# Side-chain changes in a minibinder for an N-acetylmuramidase domain

The target is an N-acetylmuramidase domain-containing protein from Rhodobacterales.

Target sequence: MNIWKGKAKRLDDIDLPRIGATIGVGEDEIHAVLDVEASGSGFDAKGRLKALFEPHIFYRQLGEGAKRDAAVAQGLAYRRWGEKRYPRDSYPRIEAAIVIDRDAALRSTSWGLPQMMGFNAGLAGFASAEAMVKAFAADEEAQLAGMVMFIVNAGLDDELRSHDWRGFARGYNGPGYARYGYHTKLEAAFKNWARIRDTPYPA

Starting binder: MSDLERIAELVQKLADTDNPRETAAEVLDLIEEVDPDFDPSDEADQEFYLEFIWEQLKELGGTALHAFIVKELERRAR

Folding the sequences together gives this model.
Amino acid sequence: MNIWKGKAKRLDDIDLPRIGATIGVGEDEIHAVLDVEASGSGFDAKGRLKALFEPHIFYRQLGEGAKRDAAVAQGLAYRRWGEKRYPRDSYPRIEAAIVIDRDAALRSTSWGLPQMMGFNAGLAGFASAEAMVKAFAADEEAQLAGMVMFIVNAGLDDELRSHDWRGFARGYNGPGYARYGYHTKLEAAFKNWARIRDTPYPA
Amino acid sequence: MSDLERIAELVQKLADTDNPRETAAEVLDLIEEVDPDFDPSDEADQEFYLEFIWEQLKELGGTALHAFIVKELERRAR
């Protein structure tokens, strides 16, 4: 069963203020996060959920044993972050990895709009990597909701409510955030969206 | 094994933890154990350890654990 291909519904204007309200922010804060931190579209040109398979993560997820040995023999797992460039399409490797261990394969792939690593499915509000992938494949709204749940669980929602763009970027993007201008991009995106009439959302 | 190697080993081992809040506390406990001069409110001390930890985690998909470490550090800085 191909769980990464569903309706591939894109975000609607109403999704952002709806999701923002769940954490006490408006659509402009959500727009800023999407503009700066997300990968644009959650789906590829074939309508499949965007995915990047990580062989070094698969190596770790499998642990020592016959499954890992098989993955290494097939070139699906490496001990260290690989020297080989990533194939343009991850799905052949994902499908092969699923044959070895389905949960480990899904946990070892980053998914959709937020590029959420499957092993973080719980932080994104899902019972499993499989549950997350199924929901993400149907709708970018689910992908955004998962991203927002991750932000809440990581304790970064306060920064969005207070417009502490430095604090948000430090936590989300890492200690080098200022060198790459994440906080400046977030602030500029927010201010730009705040000048545009907000989508009506009933209180 | 050096003090920094002990910290690196811990964060790498637990990069994909299901319990990142508890792991973050464990990491900060280890830092305080191995570096008695560590001051969680000092910006230079914060930056040194956060950059070191980030370098251990970024390629392992450990950005979630990193975010929890930042928040735990901020909690201890109070």
């Amino acid at each position: 069963m191909n769980i990464w291909k569903g309706k591939a519904k894109r975000l609607d204007d109403i999704d952002l203020p709806r999701i923002g309200a769940t954490i006490g922010v408006g659509e402009d804060e959500i727009h800023a996060v999407l503009d700066v931190e997300a990968s644009g579209s959650g789906f590829d040109a074939k309508g499949r959920l965007k995915a990047l398979f990580e062989p070094h993560i698969f190596y770790r997820q499998l642990g020592e044993g016959a499954k890992r040995d098989a993955a290494v023999a097939q070139g699906l797992a490496y001990r260290r972050w690989g020297e080989k460039r990533y194939p343009r399409d991850s799905y052949p490797r994902i499908e092969a990895a699923i044959v070895i261990d389905r949960d480990a394969a899904l946990r070892s792939t980053s998914w959709g709009l937020p590029q959420m690593m499957g092993f973080n499915a719980g932080l994104a509000g899902f019972a499993s990597a499989e549950a997350m992938v199924k929901a993400f494949a149907a709708d970018e709204e689910a992908q955004l909701a998962g991203m927002v749940m991750f932000i809440v669980n990581a304790g970064l929602d306060d920064e969005l409510r207070s417009h502490d763009w430095r604090g948000f970027a430090r936590g989300y993007n890492g200690p080098g955030y200022a060198r790459y201008g994440y906080h400046t991009k977030l602030e500029a995106a927010f201010k730009n969206w705040a000048r545009i009439r907000d989508t009506p959302y009933p209180a | 094994m050096s003090d920094l190697e002990r910290i690196a080993e811990l964060v790498q081992k637990l990069a994909d933890t299901d319990n990142p809040r508890e792991t973050a506390a464990e990491v900060l406990d280890l830092i305080e154990e191995v570096d008695p001069d560590f001051d969680p409110s000092d910006e230079a001390d914060q930056e040194f350890y956060l950059e070191f930890i980030w370098e251990q985690l970024k390629e392992l998909g450990g950005t979630a654990l990193h975010a929890f470490i930042v928040k735990e550090l901020e909690r201890r800085a109070r």

All structures and outcomes here come from comparing computed models of the complex, and none is measured.

## Step 1: Leucine 73 to methionine

Each step alters the template, the best design so far, which at first is the starting binder. Its Leu73, in helix 4, grazes target Arg170. Changing it to methionine leaves a predicted binder about as good, and the template stays. Met73 makes no lasting contact, so this position probably contributes little to recognition.

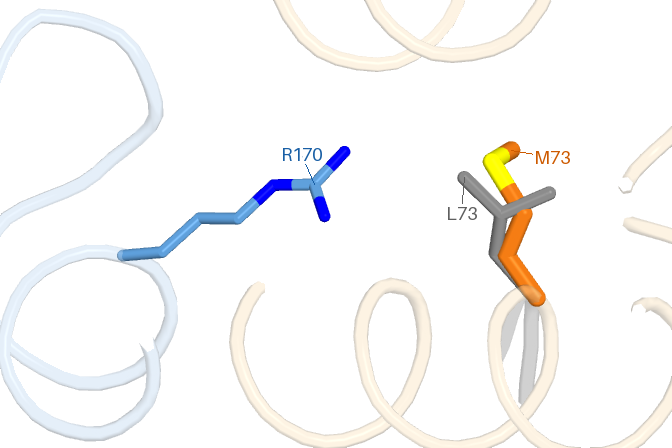
Leucine 73 to methionine near target Arg170, with the old side chain gray, the new one orange and target residues blue. In every panel, a dashed line is a polar contact in that particular model; only those that persist from model to model count as bonds in the text.

## Step 2: Leucine 50 to phenylalanine, alanine 67 to proline

Binder Leu50, in helix 3, brushes target Arg170 and Pro175, while Ala67, in helix 4, lightly touches target Ala154, Leu156 and Gly171. According to the model, installing phenylalanine and proline greatly decreases binding, and both are dropped. No reliable binding arrangement emerges. Proline lacks the amide hydrogen a helix needs and may distort helix 4, but the bulkier Phe50 could also be responsible.

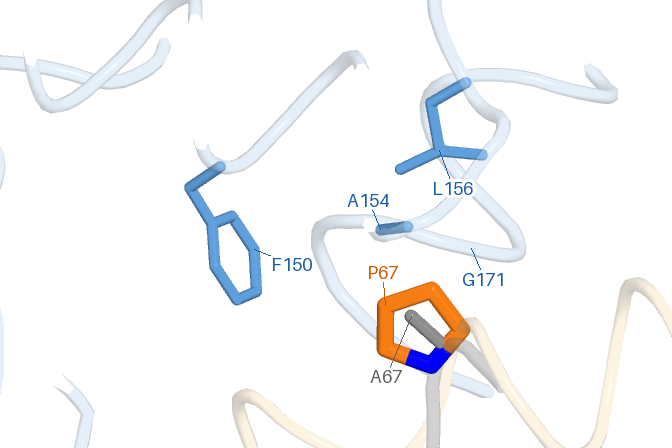
Alanine 67 to proline, with target Phe150, Ala154, Leu156 and Gly171.

## Step 3: Phenylalanine 52 to alanine

Phe52, in binder helix 3, has no persistent contact with the target. Predicted affinity after the change to alanine is roughly maintained, and the template stays. Ala52 is equally uninvolved. Elsewhere, binder Glu47 and His66 form bonds to target Arg170 while His66 leaves target Pro175, with no evident net benefit.

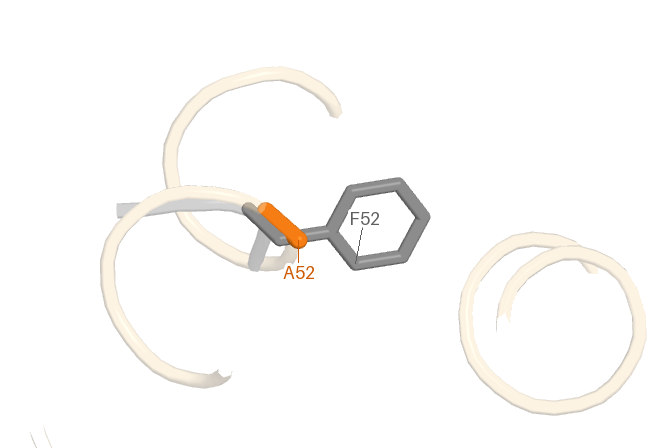
Phenylalanine 52 to alanine, with no target residue close enough to draw.

## Step 4: Glutamine 12 to alanine, threonine 63 to valine

Binder Gln12, in helix 1, makes a backbone hydrogen bond with target Arg60, and Thr63, in helix 4, has no stable contact. The sequence containing Ala12 and Val63 is predicted to bind far more tightly and becomes the template.

Ala12 only skims Arg60, but Val63 rests against target Phe150 and Tyr172. Nearby, binder Ala64 meets target Ala154, and binder His66 hydrogen-bonds to the backbone of target Arg170. Exchanging a hydroxyl for a methyl plausibly suits the aromatic patch, although this step cannot separate the two changes.

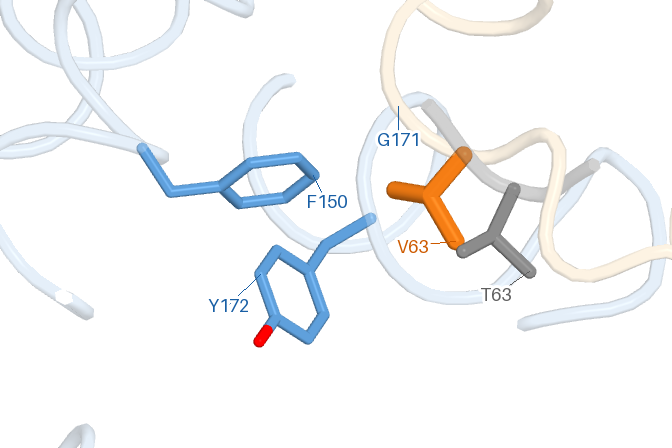
Threonine 63 to valine, with target Phe150, Gly171 and Tyr172.

## Step 5: Leucine 60 to lysine, valine 63 to tyrosine

Binder Leu60, in helix 3, lies against target Ile57 and Arg60, and Val63 against target Phe150 and Tyr172. The variant with Lys60 and Tyr63 shows sharply reduced binding in the model and is discarded. The complex cannot be placed with confidence. Lysine would bring positive charge toward Arg60, and tyrosine may be too large for the space valine fills. Either could explain the loss.

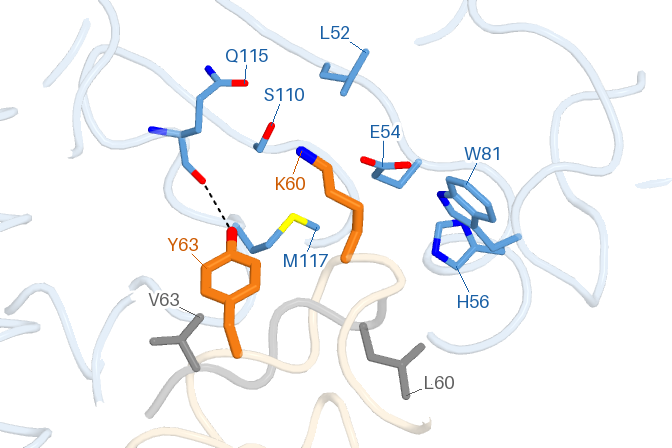
Leucine 60 to lysine and valine 63 to tyrosine, with target residues including His56, Trp81 and Met117.

## Step 6: Aspartate 16 to valine, alanine 64 to valine

Asp16, in a binder loop, forms a salt bridge with target Arg107, hydrogen-bonds to Gln61 and leans on Phe119. Binder Ala64, in helix 4, touches target Phe150 and Ala154. Predicted binding with valine at both positions is severely impaired, so the template stays.

Val16 retains none of aspartate's contacts, and Val64 keeps only Phe150. Binder Glu59 and Leu60 also lose contacts as the pose shifts. Removal of the carboxylate is a likely cause, though crowding at position 64 may contribute.

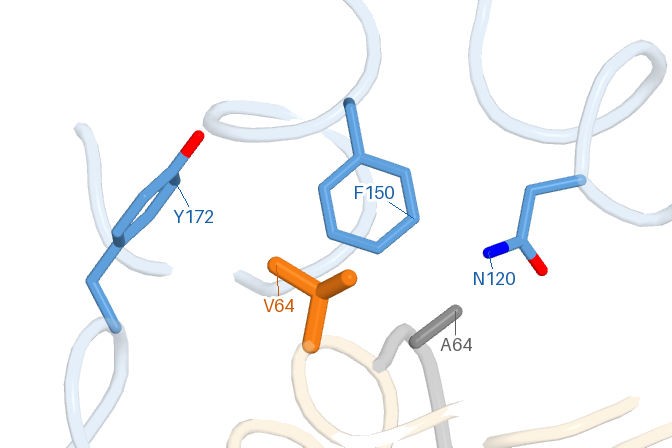
Alanine 64 to valine, with the old binder laid onto the new pose, near target Asn120, Phe150 and Tyr172.

## Step 7: Glutamate 43 to proline

Glu43, near the start of binder helix 3, makes no regular target contact. Changing it to proline leaves an about equally good binder in the prediction, and the template stays. Pro43 also remains clear of the target. Proline is probably tolerated because the first turn of a helix does not need its amide hydrogens for helical bonding.

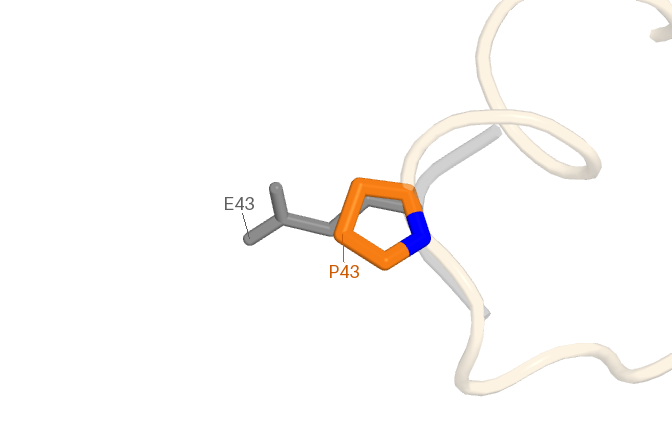
Glutamate 43 to proline, with no target residue within drawing range.

## Step 8: Phenylalanine 68 to alanine

Binder Phe68, in helix 4, lies over target Ala154 and Gly155. According to the model, the change to alanine increases binding, and it enters the template.

Ala68 scarcely reaches Ala154. Binder Ala64 loses that residue, Lys71 loses its hydrogen bond to the backbone of target Gly155, and binder Glu74 approaches the like-charged target Glu159. These contacts do not explain the gain. Possibly the helix seats more easily without the large ring.

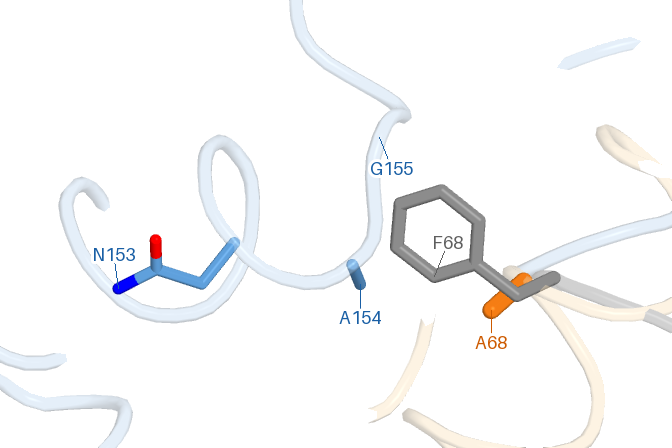
Phenylalanine 68 to alanine, with target Asn153, Ala154 and Gly155.

## Step 9: Glutamate 43 to proline, aspartate 45 to serine

Neither Glu43 nor Asp45, both early in binder helix 3, holds a contact with the target. Predicted affinity following the changes to proline and serine increases relative to the template, and both are carried forward.

The new residues make no steady contacts either, so any effect is presumably indirect, through helix shape or reduced negative charge. Pro43 alone was neutral on the previous template, which hints at Ser45 or the combination.

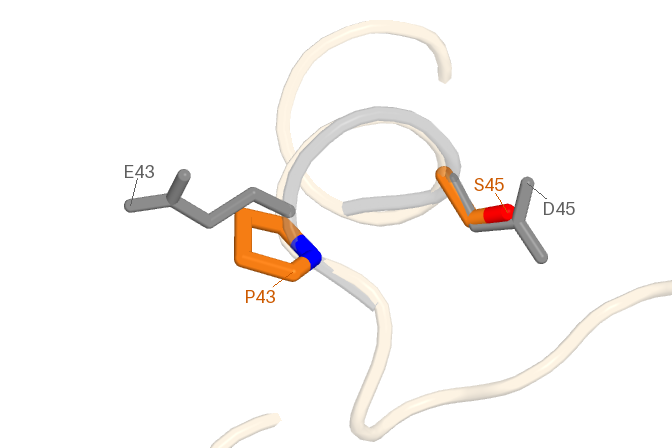
Glutamate 43 to proline and aspartate 45 to serine, with no target residue near enough to show.

## Step 10: Glutamate 51 to leucine, leucine 60 to methionine

In binder helix 3, Glu51 rests on target Pro175, and Leu60 on target Ile57 and Arg60. The sequence containing Leu51 and Met60 is expected to bind more loosely and is set aside. Both new residues keep the same partners, so the contacts offer no explanation. Methionine's flexibility or leucine's lack of charge might matter.

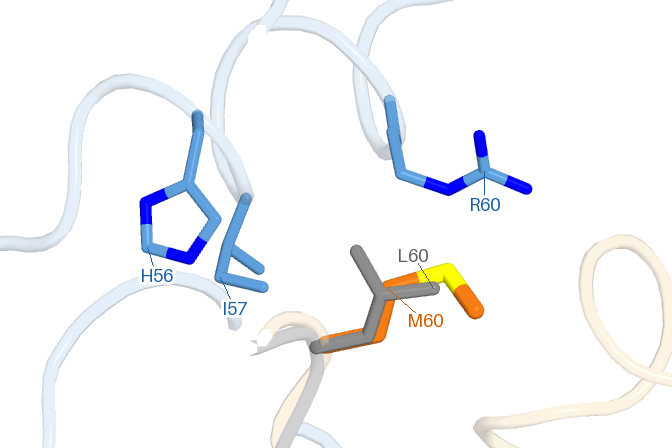
Leucine 60 to methionine, with target His56, Ile57 and Arg60.

## Step 11: Glutamate 59 to serine

Binder Glu59, in helix 3, makes a backbone hydrogen bond with target His56 and sits against Trp81. The serine variant shows essentially unchanged binding in the model, and the template keeps glutamate. Ser59 preserves both interactions, suggesting that backbone placement matters more here than side-chain length or charge.

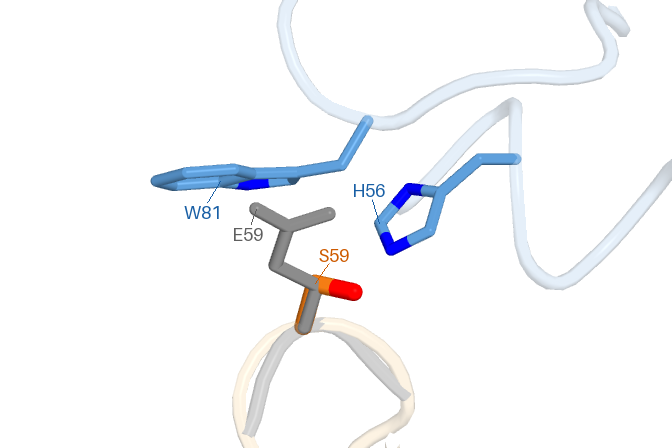
Glutamate 59 to serine, with target His56 and Trp81.

## Step 12: Alanine 12 to glutamine, valine 63 to threonine

In the current template, Ala12 makes a backbone hydrogen bond with target Arg60, and Val63 contacts target Phe150 and Tyr172. Predicted binding on restoring the original glutamine and threonine is about preserved, and the template stays.

Gln12 keeps the hydrogen bond, and Thr63 now reaches both rings. The large gain of step 4 therefore seems to depend on the surrounding sequence. In this setting, the branched shape shared by valine and threonine may be enough.

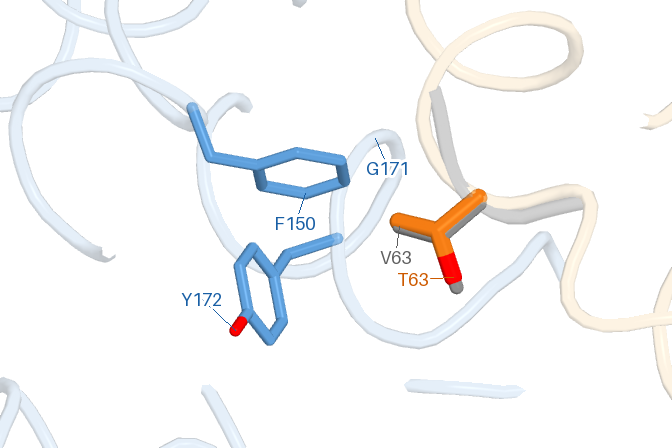
Valine 63 to threonine, with target Phe150, Gly171 and Tyr172.

## Step 13: Valine 63 to alanine, histidine 66 to glutamine

In binder helix 4, Val63 meets target Phe150 and Tyr172, while His66 hydrogen-bonds to the backbone of target Arg170 and covers Gly171 and Gly174. Changing them to alanine and glutamine leaves a weaker predicted binder, which is not kept.

Both new residues make only glancing contacts, and binder Trp54 slips off target Asn173. Alanine is probably too short for the aromatic patch, and glutamine may fit the exposed glycine backbone less well than a flat ring. Their separate costs are unknown.

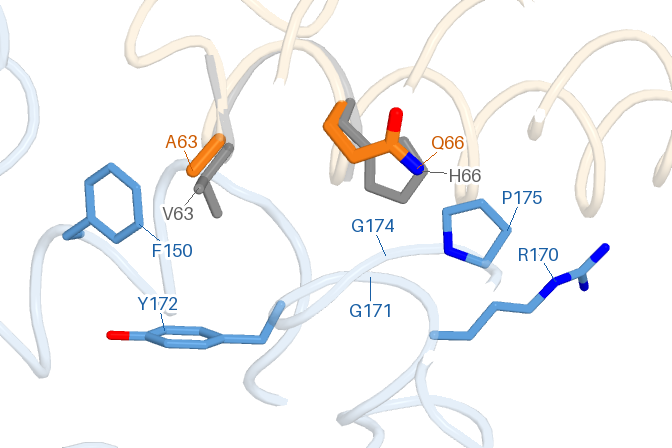
Valine 63 to alanine and histidine 66 to glutamine, with target Phe150, Arg170, Gly171, Tyr172, Gly174 and Pro175.

## Step 14: Leucine 50 to phenylalanine, valine 63 to alanine

Binder Leu50 just reaches target Arg170 and Pro175, and Val63 sits on target Phe150 and Tyr172. According to the model, phenylalanine and alanine together greatly decrease binding, and the template stays.

Phe50 presses more fully against Arg170 and Pro175, while Ala63 only grazes Phe150. Added contact at position 50 evidently does not compensate. Both variants carrying Phe50 fare very poorly, which casts suspicion on the ring without isolating it.

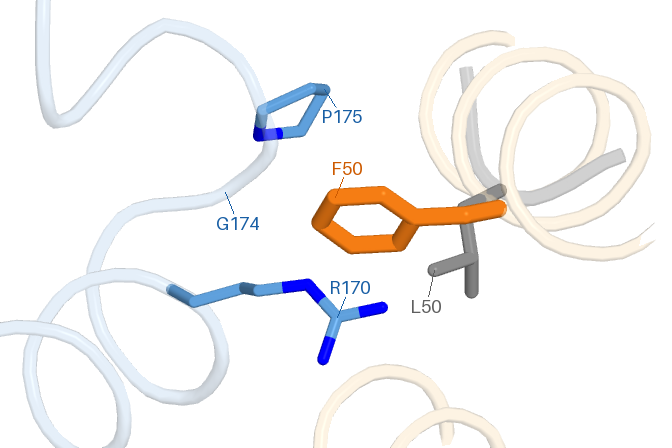
Leucine 50 to phenylalanine, with target Arg170, Gly174 and Pro175.

## Step 15: Tryptophan 54 to aspartate, valine 63 to threonine

Trp54, in binder helix 3, spans target Asn173, Gly174 and Pro175, and Val63 contacts target Phe150 and Tyr172. Predicted affinity following the changes to aspartate and threonine decreases, and neither is adopted.

Asp54 touches only Pro175, and binder His66 moves its hydrogen bond from the backbone of target Arg170 to that of Gly171. Thr63 keeps both aromatic partners and was tolerated in step 12, so losing the broad indole surface is the likelier cause.

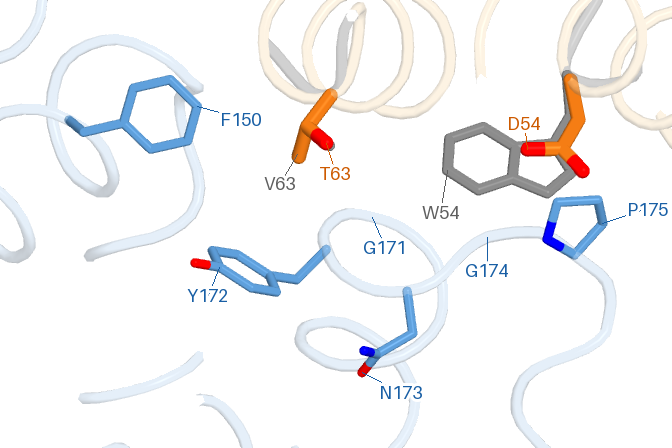
Tryptophan 54 to aspartate and valine 63 to threonine, with target Phe150 and Gly171 through Pro175.

## Step 16: Alanine 67 to threonine

Binder Ala67 now nestles among target Ala154, Leu156 and Gly171. The sequence containing threonine here is predicted to bind more loosely, so alanine stays.

Thr67 gains a hydrogen bond to the Gly171 backbone but loses Ala154. Elsewhere, binder Lys71 regains its bond to target Gly155, while binder Gln46 loses one to target Arg170. The site seems sized for a methyl group, and new hydrogen bonds apparently cannot repay the disturbed fit.

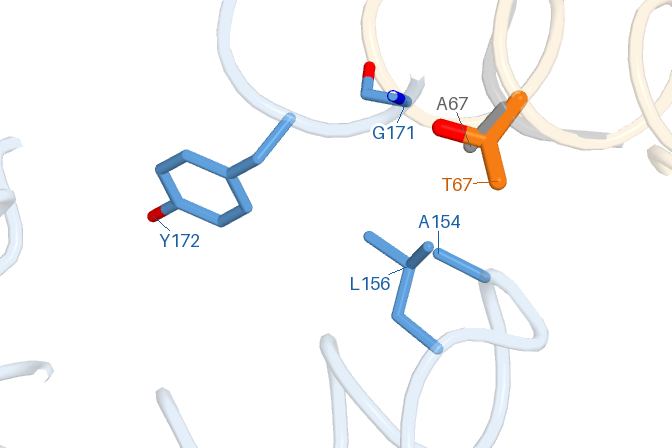
Alanine 67 to threonine, with target Ala154, Leu156, Gly171 and Tyr172.

## Step 17: Glutamate 59 to serine, valine 63 to serine

Binder Glu59 engages target His56 and Trp81, and Val63 engages target Phe150 and Tyr172. The double serine variant shows reduced binding in the model and is not retained.

Ser59 keeps its contacts, but Ser63 merely brushes the aromatic patch, and binder Leu60 loses target Ile57. Since Ser59 alone was neutral on this template, position 63 is the probable cause. Serine lacks the methyl branch that threonine and valine offer the rings.

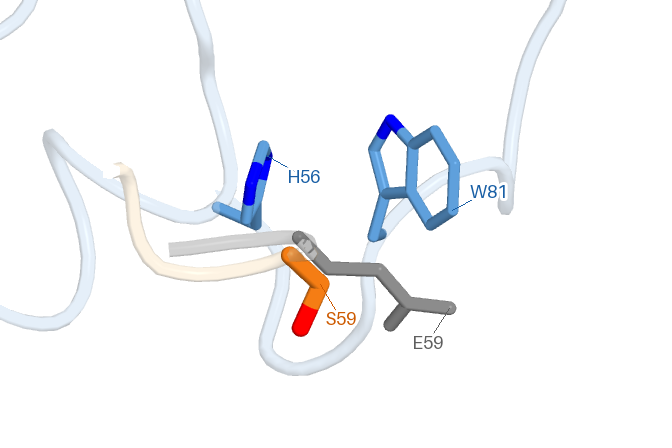
Glutamate 59 to serine, with target His56 and Trp81.

## The final design and what the target favors

The best design is the template from step 9, carrying Ala12, Pro43, Ser45, Val63 and Ala68. It is predicted to bind far better than the starting binder, with a confidently modelled interface.

Final binder: MSDLERIAELVAKLADTDNPRETAAEVLDLIEEVDPDFDPSDPASQEFYLEFIWEQLKELGGVALHAAIVKELERRAR

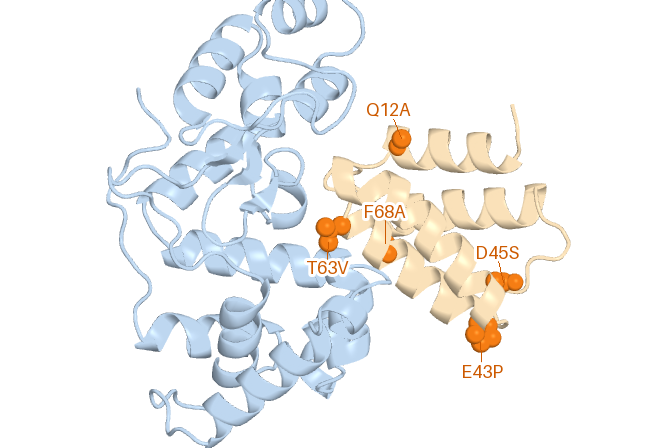
The final complex, with the target pale blue, the binder pale orange and side chains that differ from the start as orange spheres.

The predictions favor a close fit along binder helix 4. Position 63 suits a compact branched side chain, valine or threonine, against target Phe150 and Tyr172. Alanine is preferred at 67, beside target Leu156 and Gly171, and at 68, near target Ala154. Paired changes also support keeping Ala64 and His66.

Beyond that helix, the models favor a broad aromatic at 54 over target Asn173 to Pro175, leucine at 60 against target Ile57 and Arg60, and a carboxylate at 16 facing target Arg107 and Gln61, though each was changed only alongside another residue. Binder positions 12, 52, 59 and 73 tolerate the substitutions tried, and Pro43 with Ser45 helps without touching the target.

The predictions argue against very small or bulky residues at 63, enlarging Ala67 and stripping the charge from Asp16. Less certainly, they disfavor phenylalanine at 50, lysine at 60 and proline within helix 4.